# Binder mutations against a DUF3791 domain-containing protein

The target is a DUF3791 domain-containing protein from Eubacteriales.

Target sequence: MEDSENDKNLMIVEAIEGYARNHNMKPCEVFLLFRNNGIIELLRSQYKTLHTQSMEESIYFVEDILRRVLDAK

Starting minibinder: SKEEANRPVKANISYLKSMFAKILSDVEATGVTSENAKKVKSYLKELLAKKGPITRSELYDLLVLLDRLKKSTTNEDLKKVATKYVDRVFDILM

Here is the predicted structure of the unmutated complex.
């Protein structure tokens, strides 16, 4: 149980690092962007799918969702 | 945003300082002297010495260092320490 949660948290950290690199943002700013827009919880909910795919695919997934969320506001 | 990242973490400062000291002690107890262990220890000492509140950005930087430490170490005791505190720091930032 606790190890599974750690695996999810580490995937989220890696996604934040990758997104930050791709968008020339500081990682903490990305963390806050993700938290404030429900992306942290989304990544947790999709862990089973996402951890079997490349980190690049996870980043594309997040980028697509964020675009839609921010446009809806 | 840069402004939001520079805001204080909402958690009690005494709790944060106690946690930083405990992480430092637990890492030291493993005896590991790797570069990543030294970075984590050095940063914790900076946080302990800091006057005033701990910012979200500062706490996130600790999270990243702990994640890197967990991934890089072959020492099982240190891996357990890093795992525990990644989760704790992550929860505080949420």
């Amino acid at each position: 149980m606790e190890d599974s949660e750690n695996d999810k948290n580490l995937m989220i950290v890696e996604a934040i690092e990758g997104y930050a690199r791709n968008h020339n943002m500081k990682p903490c700013e990305v963390f806050l962007l993700f938290r404030n827009n429900g992306i942290i919880e989304l990544l947790r909910s999709q862990y089973k799918t996402l951890h079997t795919q490349s980190m690049e695919e996870s980043i594309y997934f997040v980028e697509d969702i964020l675009r839609r969320v921010l446009d809806a506001k | 945003s840069k402004e939001e990242a520079n805001r204080p973490v909402k958690a009690n400062i005494s709790y944060l300082k106690s946690m930083f000291a405990k992480i430092l002690s637990d890492v030291e107890a493993t005896g590991v002297t790797s570069e990543n262990a030294k970075k984590v220890k050095s940063y914790l000492k900076e946080l302990l010495a800091k006057k005033g509140p701990i910012t979200r950005s500062e706490l996130y930087d600790l999270l990243v260092l702990l994640d890197r430490l967990k991934k890089s170490t072959t020492n099982e005791d240190l891996k357990k320490v890093a795992t525990k505190y990644v989760d704790r720091v992550f929860d505080i930032l949420m």

Every structure and binding effect here is a prediction model's educated guess, and none has been measured.

## Design 1: leucine in place of Tyr60

The binder's Tyr60, on helix 4, rests against the target's Pro27, Cys28 and Phe31. Leucine here is predicted to weaken binding relative to the start, which remains the incumbent. No reliable pose emerges, so it is unclear why leucine suits this patch less well.

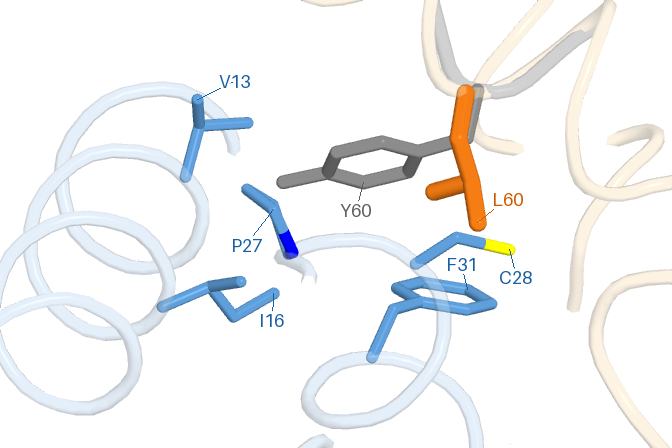
Leucine in place of Tyr60, overlaid on the earlier pose, with the old side chain gray, the new one orange, and target residues including Pro27, Cys28 and Phe31 blue. Throughout, dashed lines are the polar contacts of just the one model drawn; some don't hold up in repeat predictions, and the text doesn't count them.

## Design 2: glycine in place of Thr83, histidine in place of Phe90

On binder helix 5, Thr83 touches target Asn6 and makes a backbone hydrogen bond with it, while Phe90 nestles among target Asn9, Ile12, Val13, Phe31 and Ile40. As modelled, this variant probably binds much less strongly. It cannot be placed with confidence. A polar histidine may suit that greasy pocket poorly, though this design alone cannot separate the mutations.

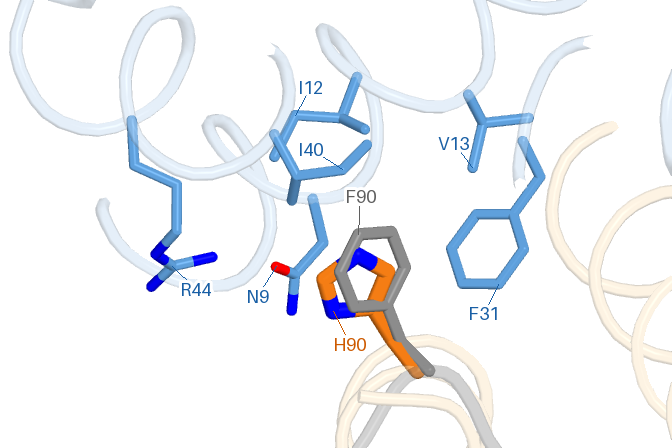
Histidine in place of Phe90, with target Ile12, Val13, Phe31 and Ile40.

## Design 3: glycine in place of Ser1, asparagine in place of Tyr60

Binder Ser1 only grazes target Glu29, whereas Tyr60 covers the patch around target Pro27. Per the model, the pair probably impairs recognition severely. No dependable complex results. Putting a small amide on a nonpolar patch seems the likelier cause, but asparagine is not tested alone.

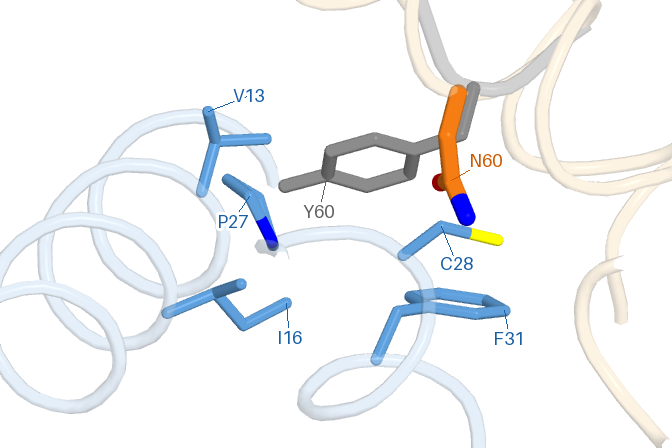
Asparagine in place of Tyr60, overlaid on the earlier pose beside target Pro27, Cys28 and Phe31.

## Design 4: lysine in place of Leu63, glutamine in place of Phe90

Leu63, on binder helix 4, leans on target Val13, which also lines the pocket for binder Phe90. Together these mutations are predicted to weaken binding greatly. The pose is uncertain, but both bring polar groups to a hydrophobic surface, so either could be responsible.

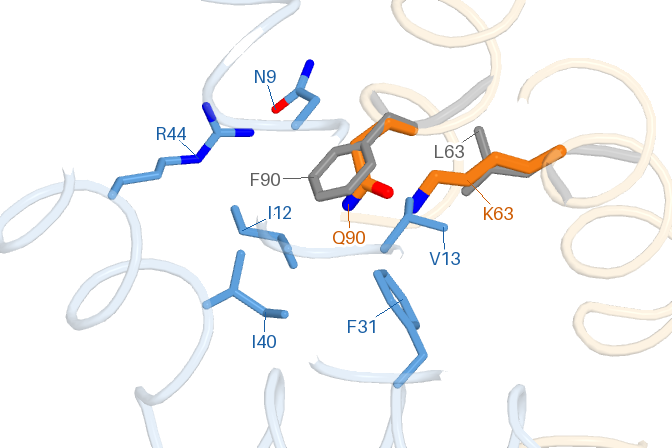
Lysine in place of Leu63 and glutamine in place of Phe90, overlaid on the earlier pose near target Ile12, Val13 and Phe31.

## Design 5: glycine in place of Thr83

Binder Thr83, the neighbor of target Asn6, now changes alone. The glycine variant is predicted to bind far more strongly, and it becomes the incumbent.

The backbone hydrogen bond to Asn6 survives although the packing there is gone. Elsewhere, binder Val86 now meets target Leu10, and binder Ala5 meets target Cys28. Removing the branched side chain may let the helix settle closer. The result also points to histidine as the liability in design 2.

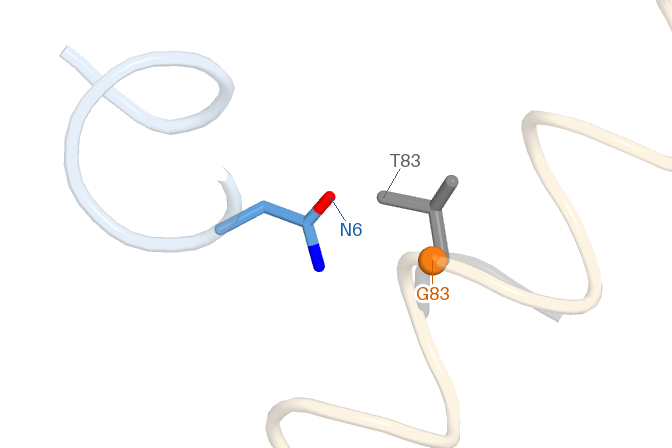
Glycine in place of Thr83, beside target Asn6.

## Design 6: threonine in place of Asp91

Asp91, on binder helix 5, has no consistent contact with the target. Per the model, threonine probably impairs recognition badly. There is no trustworthy pose, and the contacts do not explain the loss.

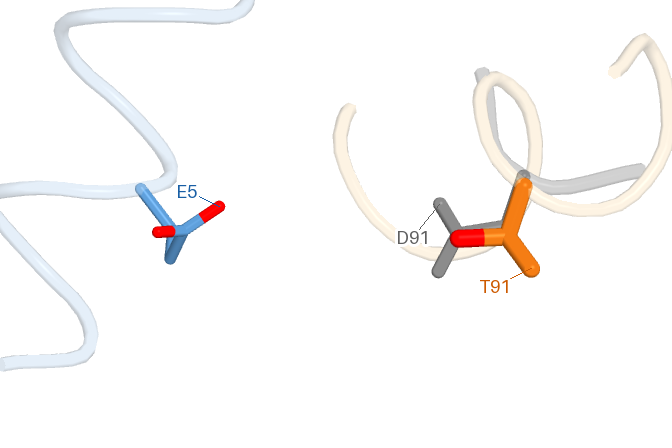
Threonine in place of Asp91, with target Glu5.

## Design 7: leucine in place of Ser57

Ser57, on binder helix 4, lies against target Cys28. Leucine at this position is expected to weaken binding sharply. The model finds no convincing arrangement, perhaps because a gap that fits serine cannot take a much larger side chain.

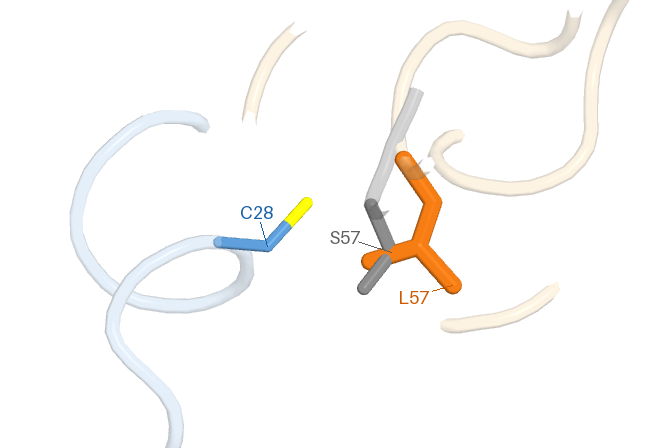
Leucine in place of Ser57, beside target Cys28.

## Design 8: serine in place of Met94

The binder's last residue, Met94, lies across target Phe31, Arg35 and Ile40 and makes a backbone hydrogen bond with Arg35. The serine variant is expected to bind far less strongly. Its placement is unresolved. Serine could still offer the backbone bond, so the loss of methionine's long nonpolar side chain is the more plausible cause.

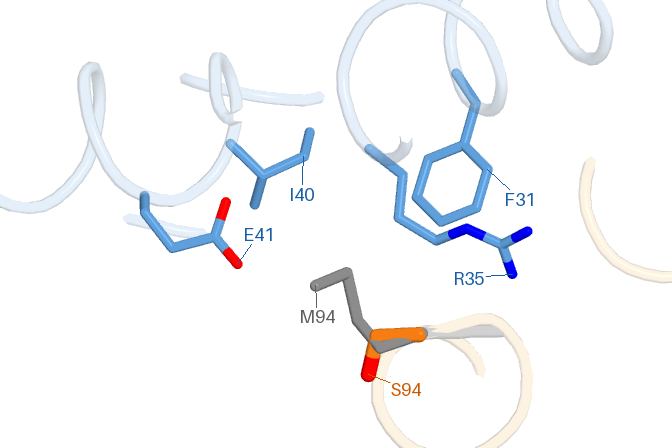
Serine in place of Met94, overlaid on the earlier pose near target Phe31, Arg35 and Ile40.

## Design 9: isoleucine in place of Thr55, serine in place of Asp91

Neither Thr55, in a binder loop, nor Asp91 touches the target steadily. Per the model, the combination probably impairs recognition greatly. Again there is no firm pose or explanation in the contacts. Both designs that replace Asp91 fare poorly, suggesting an indirect role for it, though isoleucine may contribute here.

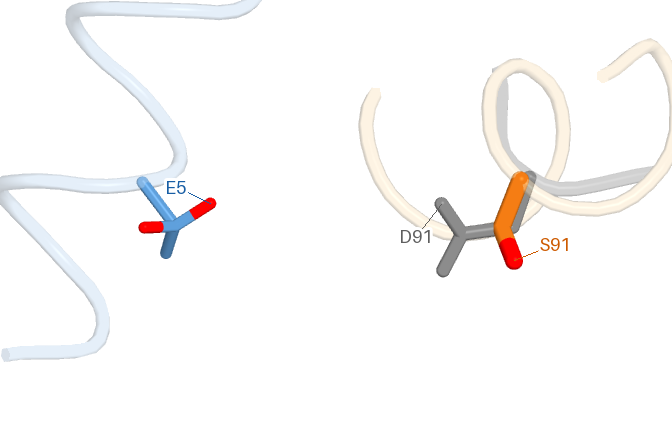
Serine in place of Asp91, with target Glu5.

## Design 10: isoleucine in place of Glu4

Glu4, on binder helix 1, touches target Leu32, forms a salt bridge with Arg35 and hydrogen bonds to Asn36. Isoleucine here is computed to weaken binding by a wide margin. The new contacts cannot be read reliably, but a hydrocarbon side chain can replace neither polar interaction, which likely accounts for the drop.

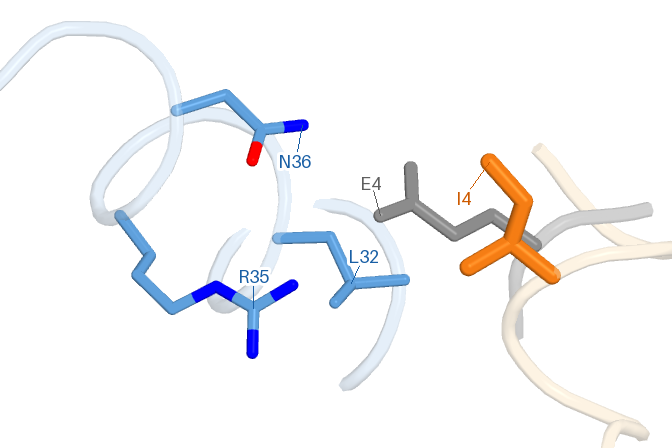
Isoleucine in place of Glu4, with target Leu32, Arg35 and Asn36.

## Design 11: alanine in place of Lys2, isoleucine in place of Arg88

Lys2, on binder helix 1, just brushes target Glu29, and Arg88, on binder helix 5, has no lasting target contact. The double variant is predicted to bind more strongly, so both mutations join Gly83 in the incumbent. Ala2 still only skims Glu29, and Ile88 finds no steady partner. The contacts do not explain the gain, and neither mutation can take sole credit.

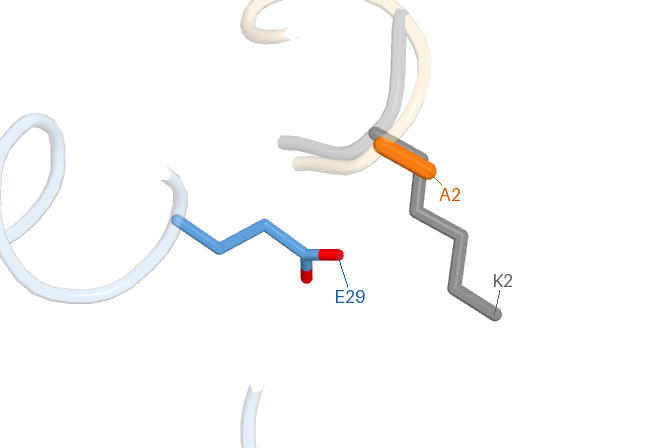
Alanine in place of Lys2, near target Glu29.

## Design 12: valine in place of Lys71

Lys71, on binder helix 4, lies against target Glu14 and forms a salt bridge with it. Per the model, valine probably impairs recognition, and the incumbent stays. Val71 makes no stable target contact, presumably being too short and lacking the charge. A new hydrogen bond from binder Tyr60 to target Glu17 apparently does not compensate.

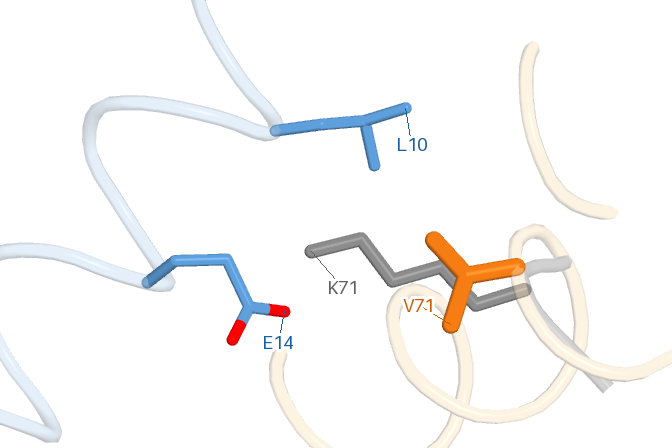
Valine in place of Lys71, with target Leu10 and Glu14.

## Design 13: isoleucine in place of Arg56

Arg56, on binder helix 4, holds its positive charge close to that of target Arg35. Isoleucine here is predicted to strengthen binding, and it is carried forward.

Ile56 makes only glancing contact with target Leu32, while binder Lys71 gains a hydrogen bond to the backbone of target Leu10. Binder Ala5 and Ser57 ease away from target Cys28, as does binder Asp67 from Leu10. Relief of charge repulsion therefore seems a better explanation than added packing.

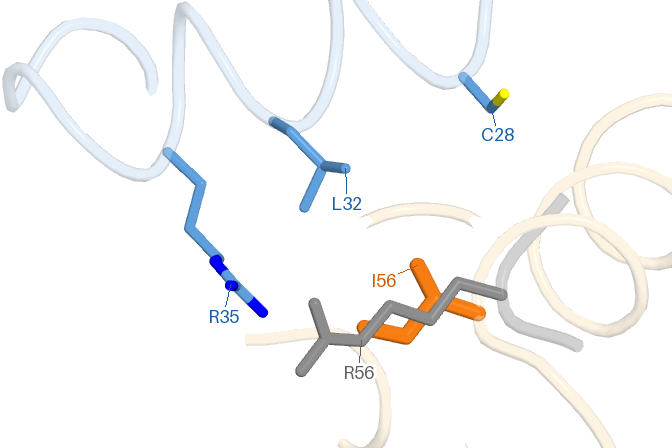
Isoleucine in place of Arg56, with target Cys28, Leu32 and Arg35.

## Design 14: alanine in place of Ser57

In the incumbent, Ser57 now scarcely reaches target Cys28. The alanine variant is expected to bind about as strongly, and serine stays. Ala57 sits more snugly on Cys28, to no clear benefit. Taken with the leucine result, this suggests that small size matters more here than the hydroxyl.

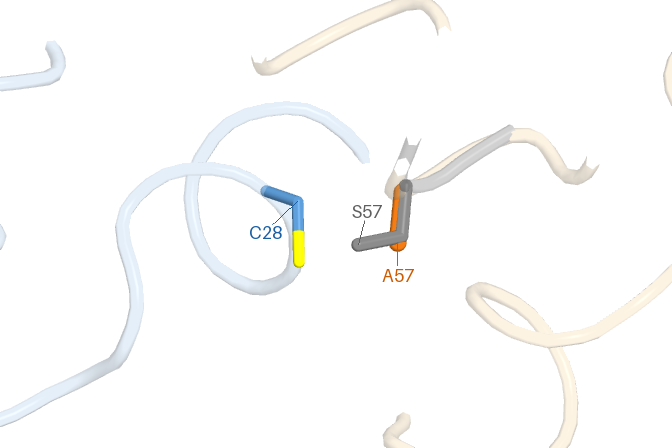
Alanine in place of Ser57, beside target Cys28.

## Design 15: valine in place of both Tyr60 and Lys70

Binder Tyr60 covers target Pro27, Cys28 and Phe31 and now hydrogen bonds to Glu17. Lys70, also on binder helix 4, hydrogen bonds to target Asn6 and touches Leu10. Per the model, the pair probably leaves recognition about intact, and the incumbent is kept.

Both valines retain the packing and lose the hydrogen bonds. Binder Ala5 and Ser57 return to target Cys28, and binder Val64 reaches Pro27, possibly offsetting those losses. Position 60 thus seems not to require a ring. The contrast with leucine could reflect side chain shape or the other mutations now present.

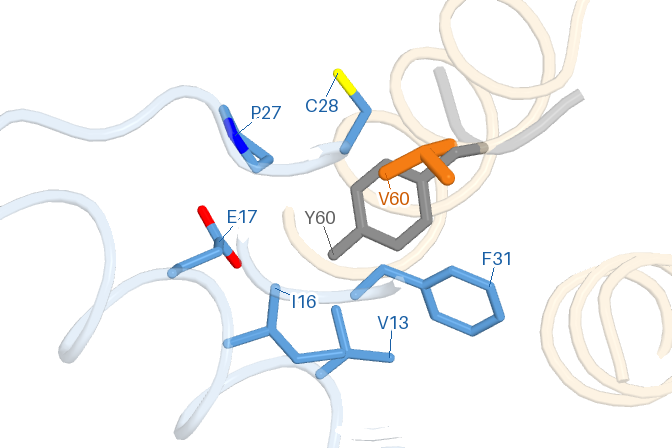
Valine in place of Tyr60, with target Glu17, Pro27, Cys28 and Phe31.

## Design 16: leucine in place of Lys70, tyrosine in place of Phe90

Binder Lys70 spans target Asn6 and Leu10, while binder Phe90 occupies the largely hydrophobic pocket. These mutations are predicted to weaken binding drastically. No credible pose is found. Since position 70 accepts valine in design 15, suspicion falls on tyrosine's hydroxyl, which may be too bulky or polar for the pocket, but neither mutation is isolated.

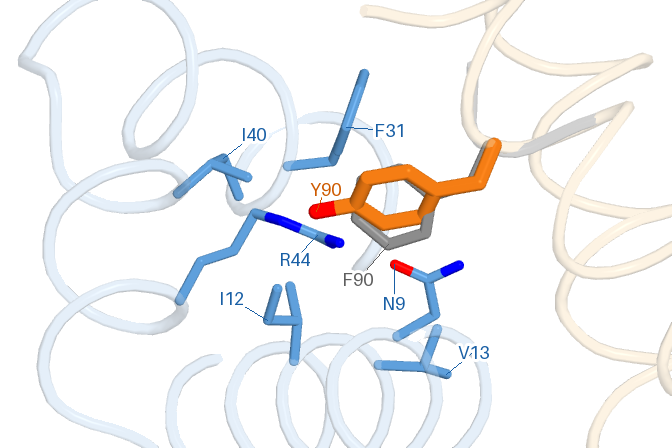
Tyrosine in place of Phe90, with target Ile12, Val13, Phe31 and Ile40.

## The final design and what the target wants

Design 13 is the best overall, with predicted binding far stronger than the start. It carries alanine in place of Lys2, isoleucine in place of both Arg56 and Arg88, and glycine in place of Thr83.

Final sequence: SAEEANRPVKANISYLKSMFAKILSDVEATGVTSENAKKVKSYLKELLAKKGPITISELYDLLVLLDRLKKSTTNEDLKKVAGKYVDIVFDILM

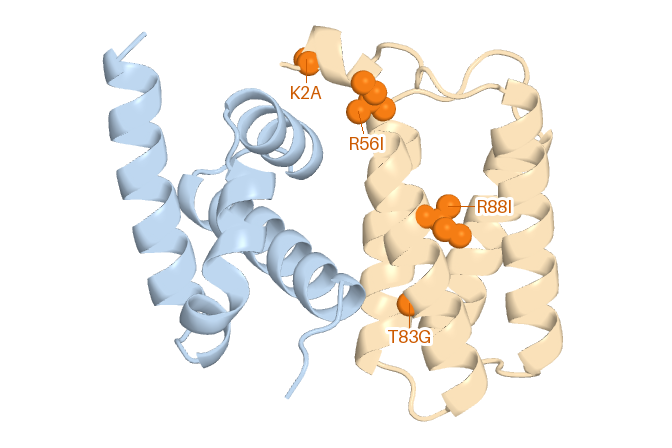
The final complex, with the target pale blue, the binder pale orange, and side chains that differ from the start as orange spheres.

The predictions favor a hydrophobic center, with binder Phe90 among target Ile12, Val13, Phe31 and Ile40, flanked by binder Leu63, Leu93 and Met94. Position 60 should cover target Pro27, Cys28 and Phe31, as tyrosine does and valine can in at least one combination.

Around that center, they favor polar partners: binder Glu4 for target Arg35 and Asn36, binder Asp87 for target Asn6 and Asn9, and binder Arg68 for target Glu17. They also prefer a long lysine at binder position 71, glycine at 83, a small residue at 57 and an uncharged one at 56.

They argue against polar replacements in the center, bulk at 57, and positive charge beside target Arg35. Binder Asp91 also appears worth keeping, even without a steady contact to explain why.